# Fitting a helical minibinder to a DUF559 domain

A phenylalanine on the last helix of this target, a bacterial DUF559 domain-containing protein, is the landmark of the binding site. A tryptophan sits one turn along, and a methionine from a neighboring loop lies beside them. Nothing here has been assayed: the structures and all effects on binding are a model's predictions.

Target sequence: MANEDEISRQTREMLIENARRMRKTPTAAEALLWELLRAKQLMGFKFRRQHIIRTFIVDFYCPACKLVVEIDGPIHKRQMDYDREREANLCAMGYQILRFSNQAVINDIGDVISKISSALFKIWVAKIS

Starting binder: SSELVELALAAFDAFNERFKAAMEDADARNEEDEGEDGRREYVRYFKKALRRMHEFHKALRRLLEDSGADPESVDEAFDLLFR

Predicted starting complex, target first:
């Protein structure tokens, strides 16, 4: 039986592997949004995709602002409790979370970017105030 | 100063509304070209608009971090980068 250090290491390695796989196989919405966020294109802020925070993998993450951006697919009933717990944990750790549907990203990307940029600017201004 | 911060927030909101309007116009014009080439052209246009937003943010950041900046400098940054 593996000790707790061995189990924690195995869990971390699995998360790293899963995040790498997700980066290689993005959905259409993930690929579009990443194409606009990568390379500090949005207001000079760095984003990471499929980033690990504790035991969670988040779609997009801006370290400078502790801002998480999620693209939600169709929600199954079994996922609703997990999603609520995950969001509560992230909020308790001080992350701000923006969620968008796949349809919003594909069909209304201007509004999506507008909302992300507004969040980034307000968080940044609050830090320098 | 507090006044400069308020003006920078208002200026960014105004820029952001123009950005949204421009993207809505681009969506309407690009609606008939739904193929991969149309999506790539739309993304290129979007990236140009993002670069303008980035430069505007940089200008506002410099003004807010500059101890000698004044409120009229915000208007100048907006005019230079958005015109």

The binder has three helices, and the first two lie across the target's Phe121, Trp124 and Met43. Each variant is built from the running best and compared with it, beginning with the starting design.

## The central patch and its flanks

F19Y+H54R+L60M is strongly disfavored by the calculation. In the running best, the binder's Phe19 lies against the target's Gly110 and Ile113, His54 against the loop at Met43 and Gly44, and Leu60 against Phe121. Glycine lets a side chain come very close, so an added hydroxyl or a long arginine may crowd these spots. The variant has no reliable pose in which to check.

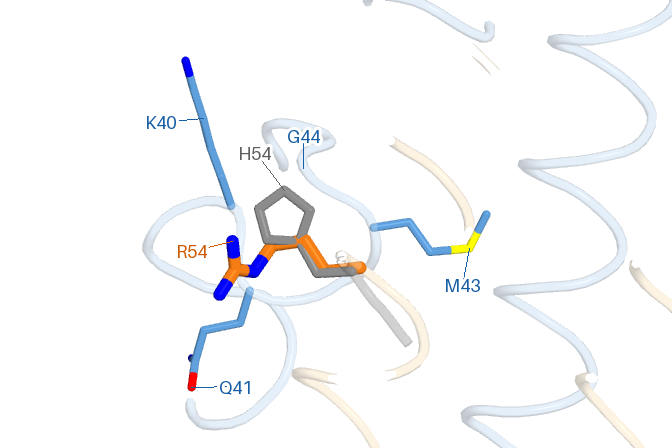
H54R beside the target's Gln41, Met43 and Gly44, with the old side chain gray, the new one orange and target residues blue. These views use one predicted model apiece and draw its polar contacts as dashes; the text follows the consensus of the predictions, so the two can differ.

F12R+R61E also comes out far behind in the prediction, with its placement uncertain. The binder's Phe12 ordinarily nestles among the target's Met43, Ser117 and Phe121, where burying a charge is probably costly. The second substitution reverses the charge next to the target's Trp124 and may add to the loss.

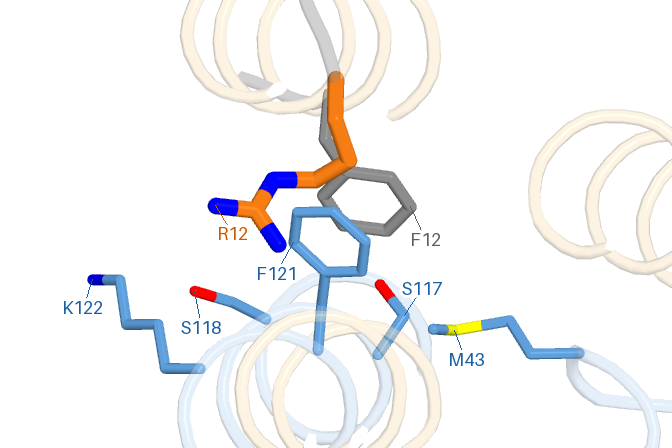
F12R, with the variant laid onto the earlier design's pose, near the target's Met43, Ser117 and Phe121.

With F19H+Y42W, the prediction falls well behind and no dependable complex emerges. Histidine offers a smaller, more polar ring to the target's Gly110 and Ile113. The binder's Tyr42, which only grazes the target's Ile109, meanwhile grows bulkier. Either change could upset this flank.

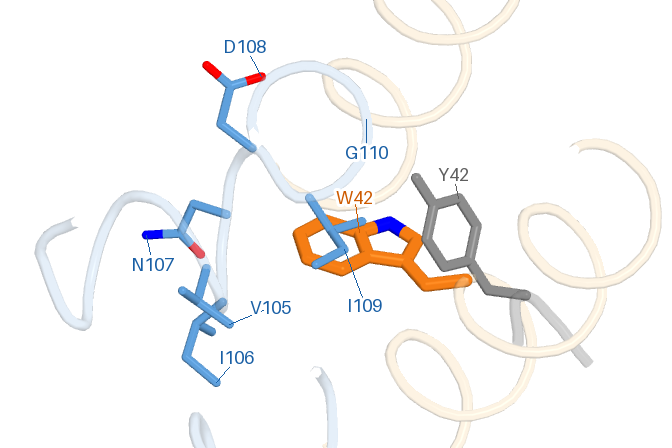
Y42W near the target's Ile106, Ile109 and Gly110.

A8S+F12L+D27N is disfavored by a wide margin, and the model cannot settle on a pose. The binder's Ala8 and Asp27 only brush the target, at Phe121 and Asn107 respectively. Suspicion therefore falls on position 12, where leucine keeps the hydrophobic character but gives up the flat aromatic face.

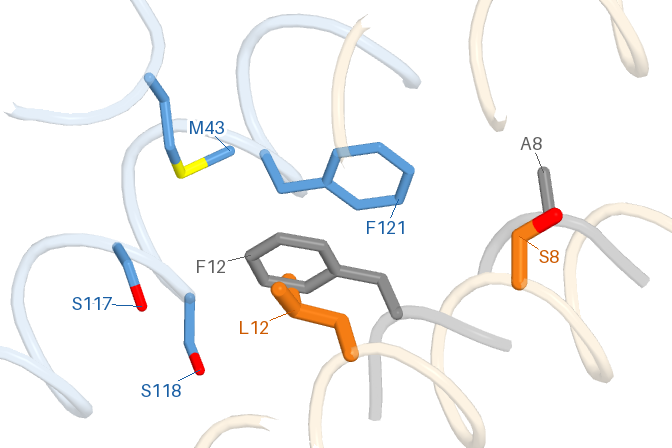
F12L and A8S near the target's Met43, Ser117 and Phe121.

R39Q+H54A lands far behind in the prediction, without a credible docking. The binder's Arg39 has no lasting contact with the target, whereas alanine at 54 removes the ring that covers the target's Met43 and Gly44. Both a longer and a shorter replacement have now accompanied large losses, suggesting that histidine's size suits this loop.

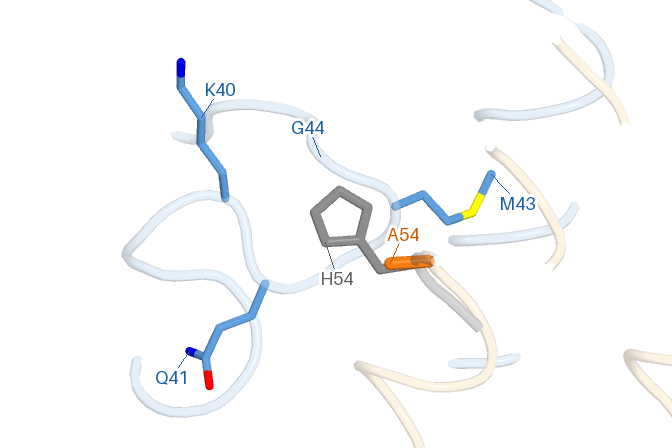
H54A beside the target's Gln41, Met43 and Gly44.

For F19W+K47R, the calculation is sharply unfavorable and leaves the pose unresolved. The binder's Lys47 forms a salt bridge with the target's Glu35, which arginine could in principle preserve. The oversized ring facing the target's Gly110 is perhaps the likelier problem, though the two changes are not separated.

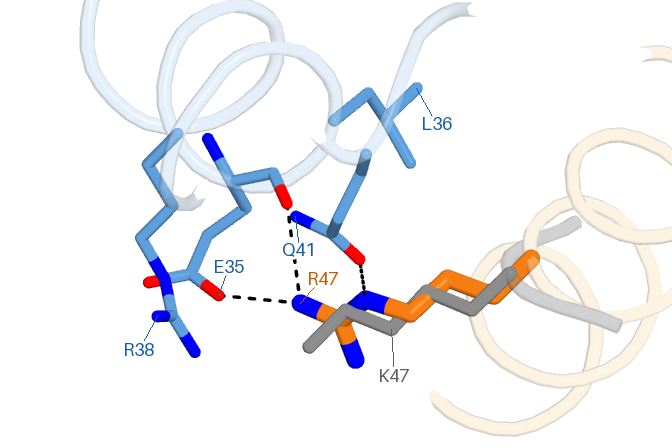
K47R near the target's Glu35, Leu36 and Arg38.

F12H+L50A is heavily disfavored as well, with no trustworthy complex. Histidine makes the ring beside the target's Phe121 polar, and alanine takes away most of the side chain that meets the target's Leu36. Nonpolar packing probably suffers on both binder helices.

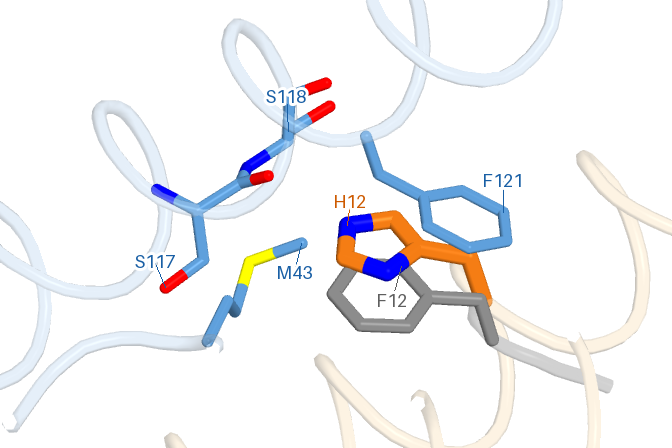
F12H among the target's Met43, Ser117 and Phe121.

F12W+M53Y+L64I comes out a long way behind, and its position on the target is unclear. The binder's Phe12 and Met53 both touch the target's Met43 and Ser117, so enlarging them together may overfill a shared space. Isoleucine at 64 also reshapes the contact with the target's Trp124 and Ile128.

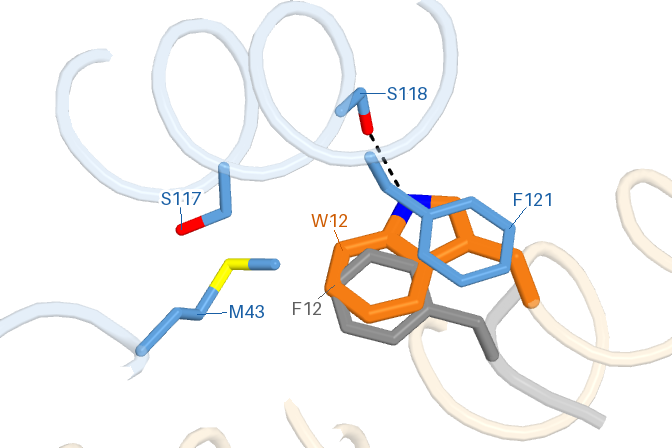
F12W among the target's Met43, Ser117 and Phe121.

## From the Leu36 flank to the aromatic patch

R39E+F46Y+H57F comes out about level in the prediction. The binder's Tyr46 keeps the target's Leu36 and Ile109 but loses Gly110 and Ile113. Its Phe57 holds Met43, Phe121 and Trp124 while releasing Phe45, and position 39 still makes no stable contact.

The whole binder shifts. Its Phe12 leaves the target's Met43 and reaches Ser118, its Asn16 trades Ser114 for a hydrogen bond to Ser118, and its Val5 settles against Val125. Gains and losses appear to cancel, and the starting design remains the running best.

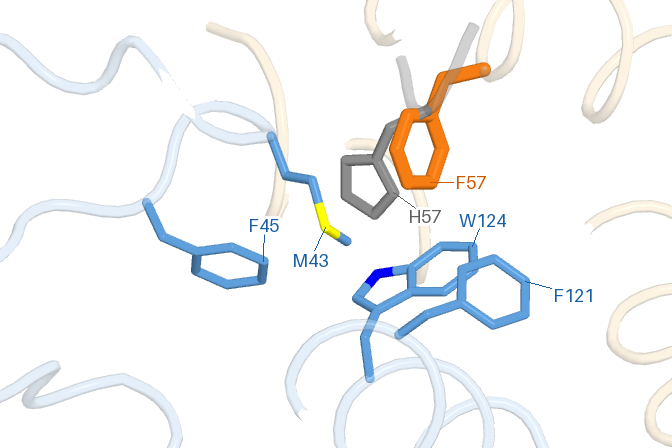
H57F among the target's Met43, Phe45, Phe121 and Trp124.

F12L+K20A+D27L is strongly disfavored, and no firm pose results. The binder's Lys20 only skims the target's Asp111 and Ser114, and Asp27 is similarly peripheral. Leucine at 12 has now appeared in large losses with different partners, which strengthens the inference that phenylalanine fits better there.

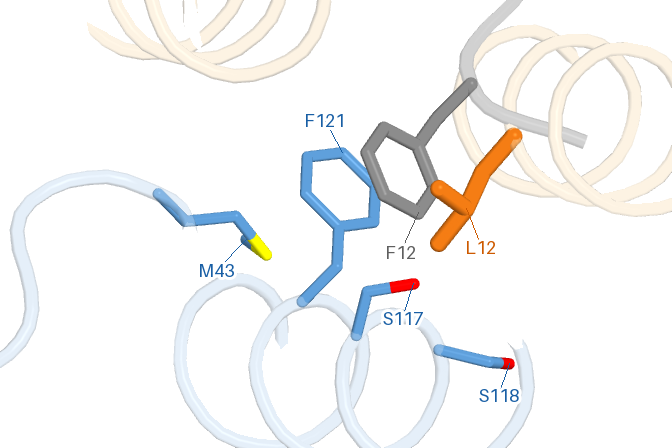
F12L near the target's Met43, Ser117, Ser118 and Phe121.

With K20Y+F46M+K47D, the design drops far behind and cannot be placed reliably. Aspartate at 47 sets a negative charge opposite the target's Glu35, plausibly turning attraction into repulsion. The variant also removes the lysine near the target's Asp111 and puts a flexible chain in place of the ring against Leu36 and Ile109.

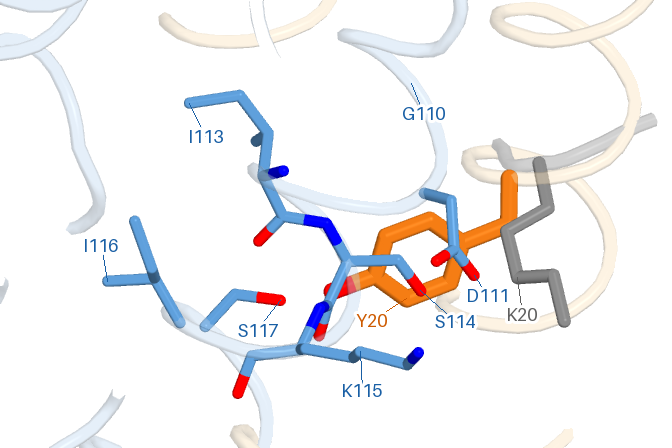
K20Y, with the variant laid onto the earlier design's pose, near the target's Asp111 and Ser114.

F12M+F19W+L60I is disfavored by a large margin, its docking in doubt. All three positions stay hydrophobic, but the side chains facing the target's Phe121 change shape and the one facing Gly110 grows. The site seems to need a particular fit as well as nonpolar surface.

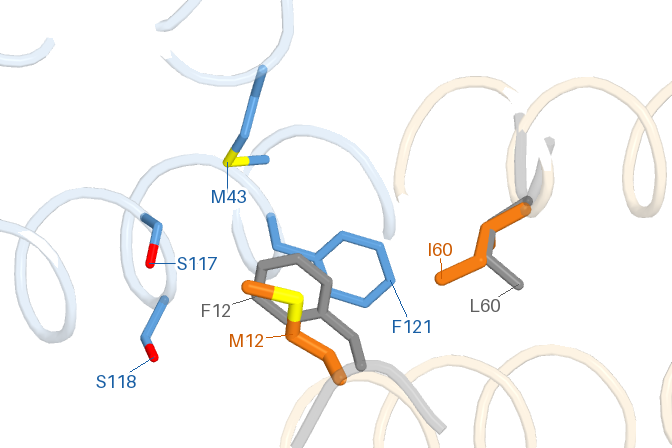
F12M and L60I around the target's Met43, Ser117 and Phe121.

V5L+L9W+F46Y finishes well behind in the prediction, with no convincing complex. Tyr46 was tolerated in other company, which points toward the first helix. There the binder's Leu9 meets the target's Phe121 and Val125, and Val5 lightly touches Val125 and Ser129. Enlarging both may push the helix away.

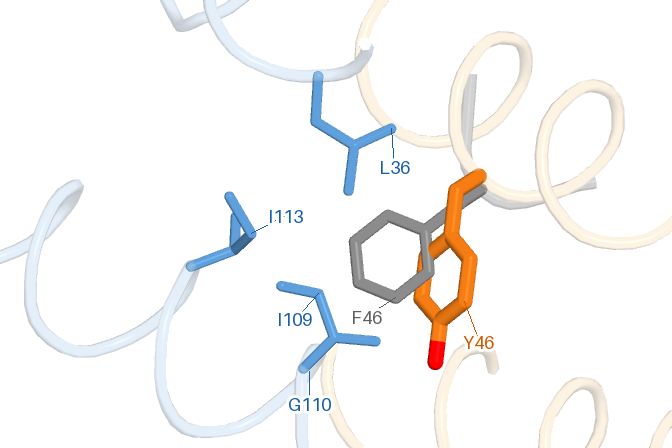
F46Y beside the target's Leu36, Ile109, Gly110 and Ile113.

For F19I+K47Y+R61I, the calculation is again very unfavorable and the pose undetermined. Tyrosine cannot form the salt bridge to the target's Glu35. Isoleucines replace the ring over the target's Gly110 and the long chain against Trp124, and may cover those surfaces less well.

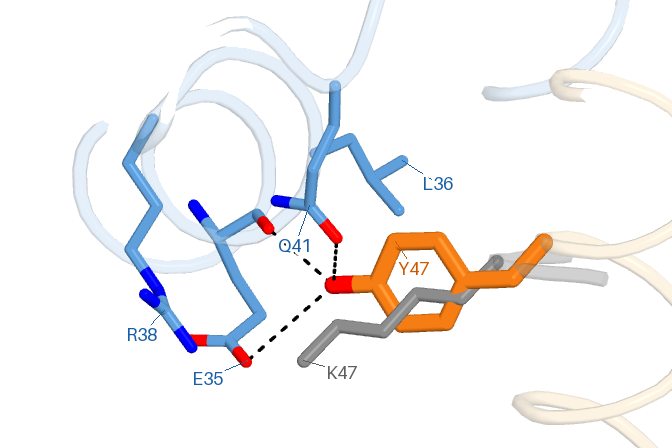
K47Y near the target's Glu35, Leu36 and Gln41.

## The rim of the site

D27Q+F78V+L80G is favored by the calculation. Where the binder's Asp27 merely grazed the target's Asn107, the longer, neutral Gln27 forms a hydrogen bond to the backbone of Ile106. Positions 78 and 80, on the third helix, have no steady target contact before or after, so any effect of theirs is probably indirect.

Elsewhere, the binder's Met23 reaches the target's Ile113, and His57 gains a hydrogen bond to the backbone of Met43. The binder's Asn16 loses its bond to Ser117, and Phe46 lets go of Gly110 and Ile113. Glutamine's reach is an appealing explanation, but it is not tested alone. All three substitutions carry forward into the new running best.

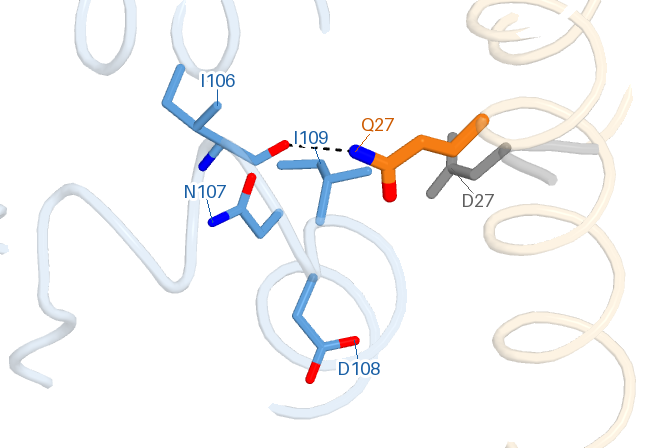
D27Q, with the old binder laid onto the new pose, near the target's Ile106 and Asn107.

K20R+Q27V+L64Q comes out far behind that design, without a dependable pose. In the running best, the binder's Lys20 now rests against the target's Ser114 and forms a salt bridge with Asp111. Arginine keeps the charge but alters the geometry. Valine cannot make Gln27's hydrogen bond, and glutamine at 64 brings a polar group to the target's Trp124 and Ile128. Any of these could contribute.

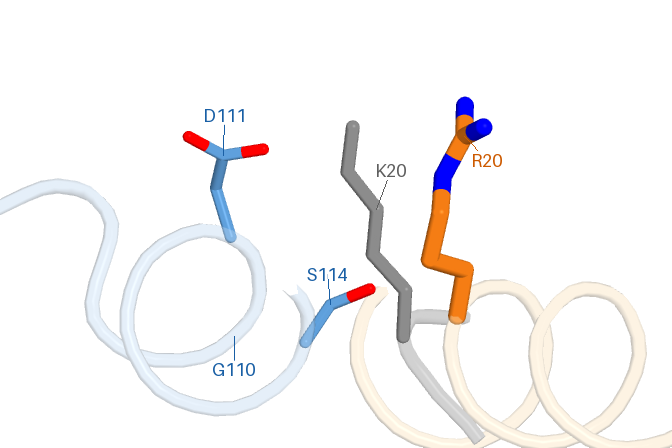
K20R near the target's Asp111 and Ser114.

V5Y+A8T is strongly disfavored, and the model is unsure where the binder sits. In the running best, the binder's Val5 fits against the target's Val125 and Ala8 against Phe121. Both replacements are larger, and threonine is also less suited to a helix. As with V5L+L9W+F46Y, this end appears to have little spare room.

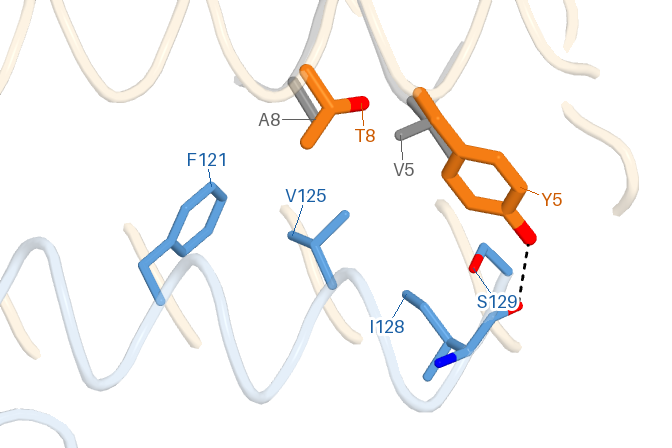
V5Y and A8T near the target's Phe121, Val125 and Ile128.

F46I+R61Q comes out ahead in the prediction. The binder's Ile46 keeps the target's Leu36 but no longer reaches Ile109, while Gln61 lies against Trp124 as arginine did. The binder's Asn16 recovers its hydrogen bond to Ser117, Met53 regains Ser117, and Phe19 moves from Ser114 back to Gly110. Its Met23 loses Ile113, and Gln27 gives up the bond to Ile106.

A smaller residue at 46 may let the helices settle differently, but the contacts do not clearly explain the gain or assign it to either substitution. Both are carried forward.

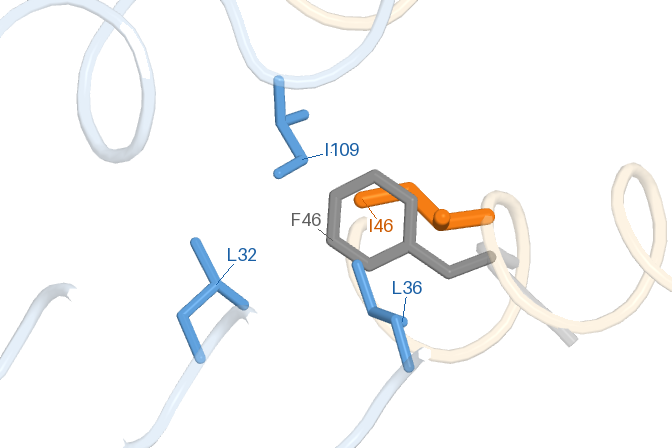
F46I near the target's Leu32, Leu36 and Ile109.

## What the target asks of a binder

The best design overall carries D27Q+F46I+R61Q+F78V+L80G. It comes out far ahead of the start in the prediction, and its interface is modelled with confidence.

Final binder: SSELVELALAAFDAFNERFKAAMEDAQARNEEDEGEDGRREYVRYIKKALRRMHEFHKALQRLLEDSGADPESVDEAVDGLFR

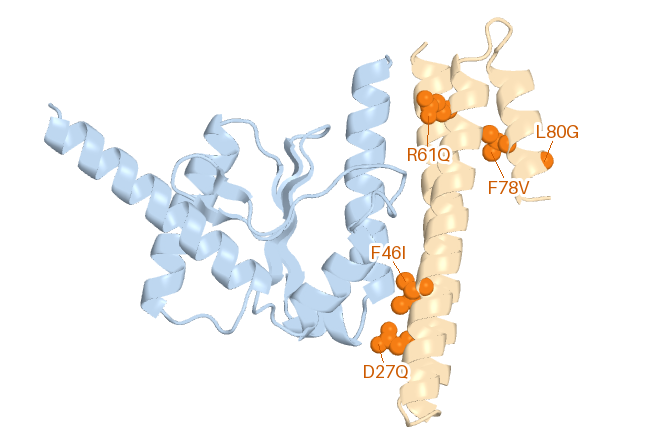
The final complex, with the target pale blue, the binder pale orange and the side chains that differ from the start as orange spheres.

The predictions favor a closely fitted hydrophobic center around the target's Met43, Phe121 and Trp124. On the binder, that means phenylalanine at 12, methionine at 53, a ring at 57, leucines at 9, 60 and 64, and small side chains at 5 and 8. They also favor keeping the binder's Phe19 over the target's Gly110 and Ile113, and His54 against the Met43 loop. Leu50 and a nonpolar residue at 46 cover the target's Leu36, and position 46 need not be aromatic.

Around this center, the favored design uses polar side chains. The binder's Lys47 and Lys20 pair with the target's Glu35 and Asp111, and Asn16 forms hydrogen bonds to Ser117 and the Ser114 backbone. The binder's Gln27 ends up bonded to the backbone of the target's Asn107, while Gln61 flanks Trp124.

Because every variant combines substitutions, these preferences are inferences, best supported at binder positions 12 and 19, where every replacement accompanies a large loss. The predictions argue against replacing either phenylalanine, adding bulk at the start of the first helix, trimming Leu50 or His54, and placing an acid opposite the target's Glu35.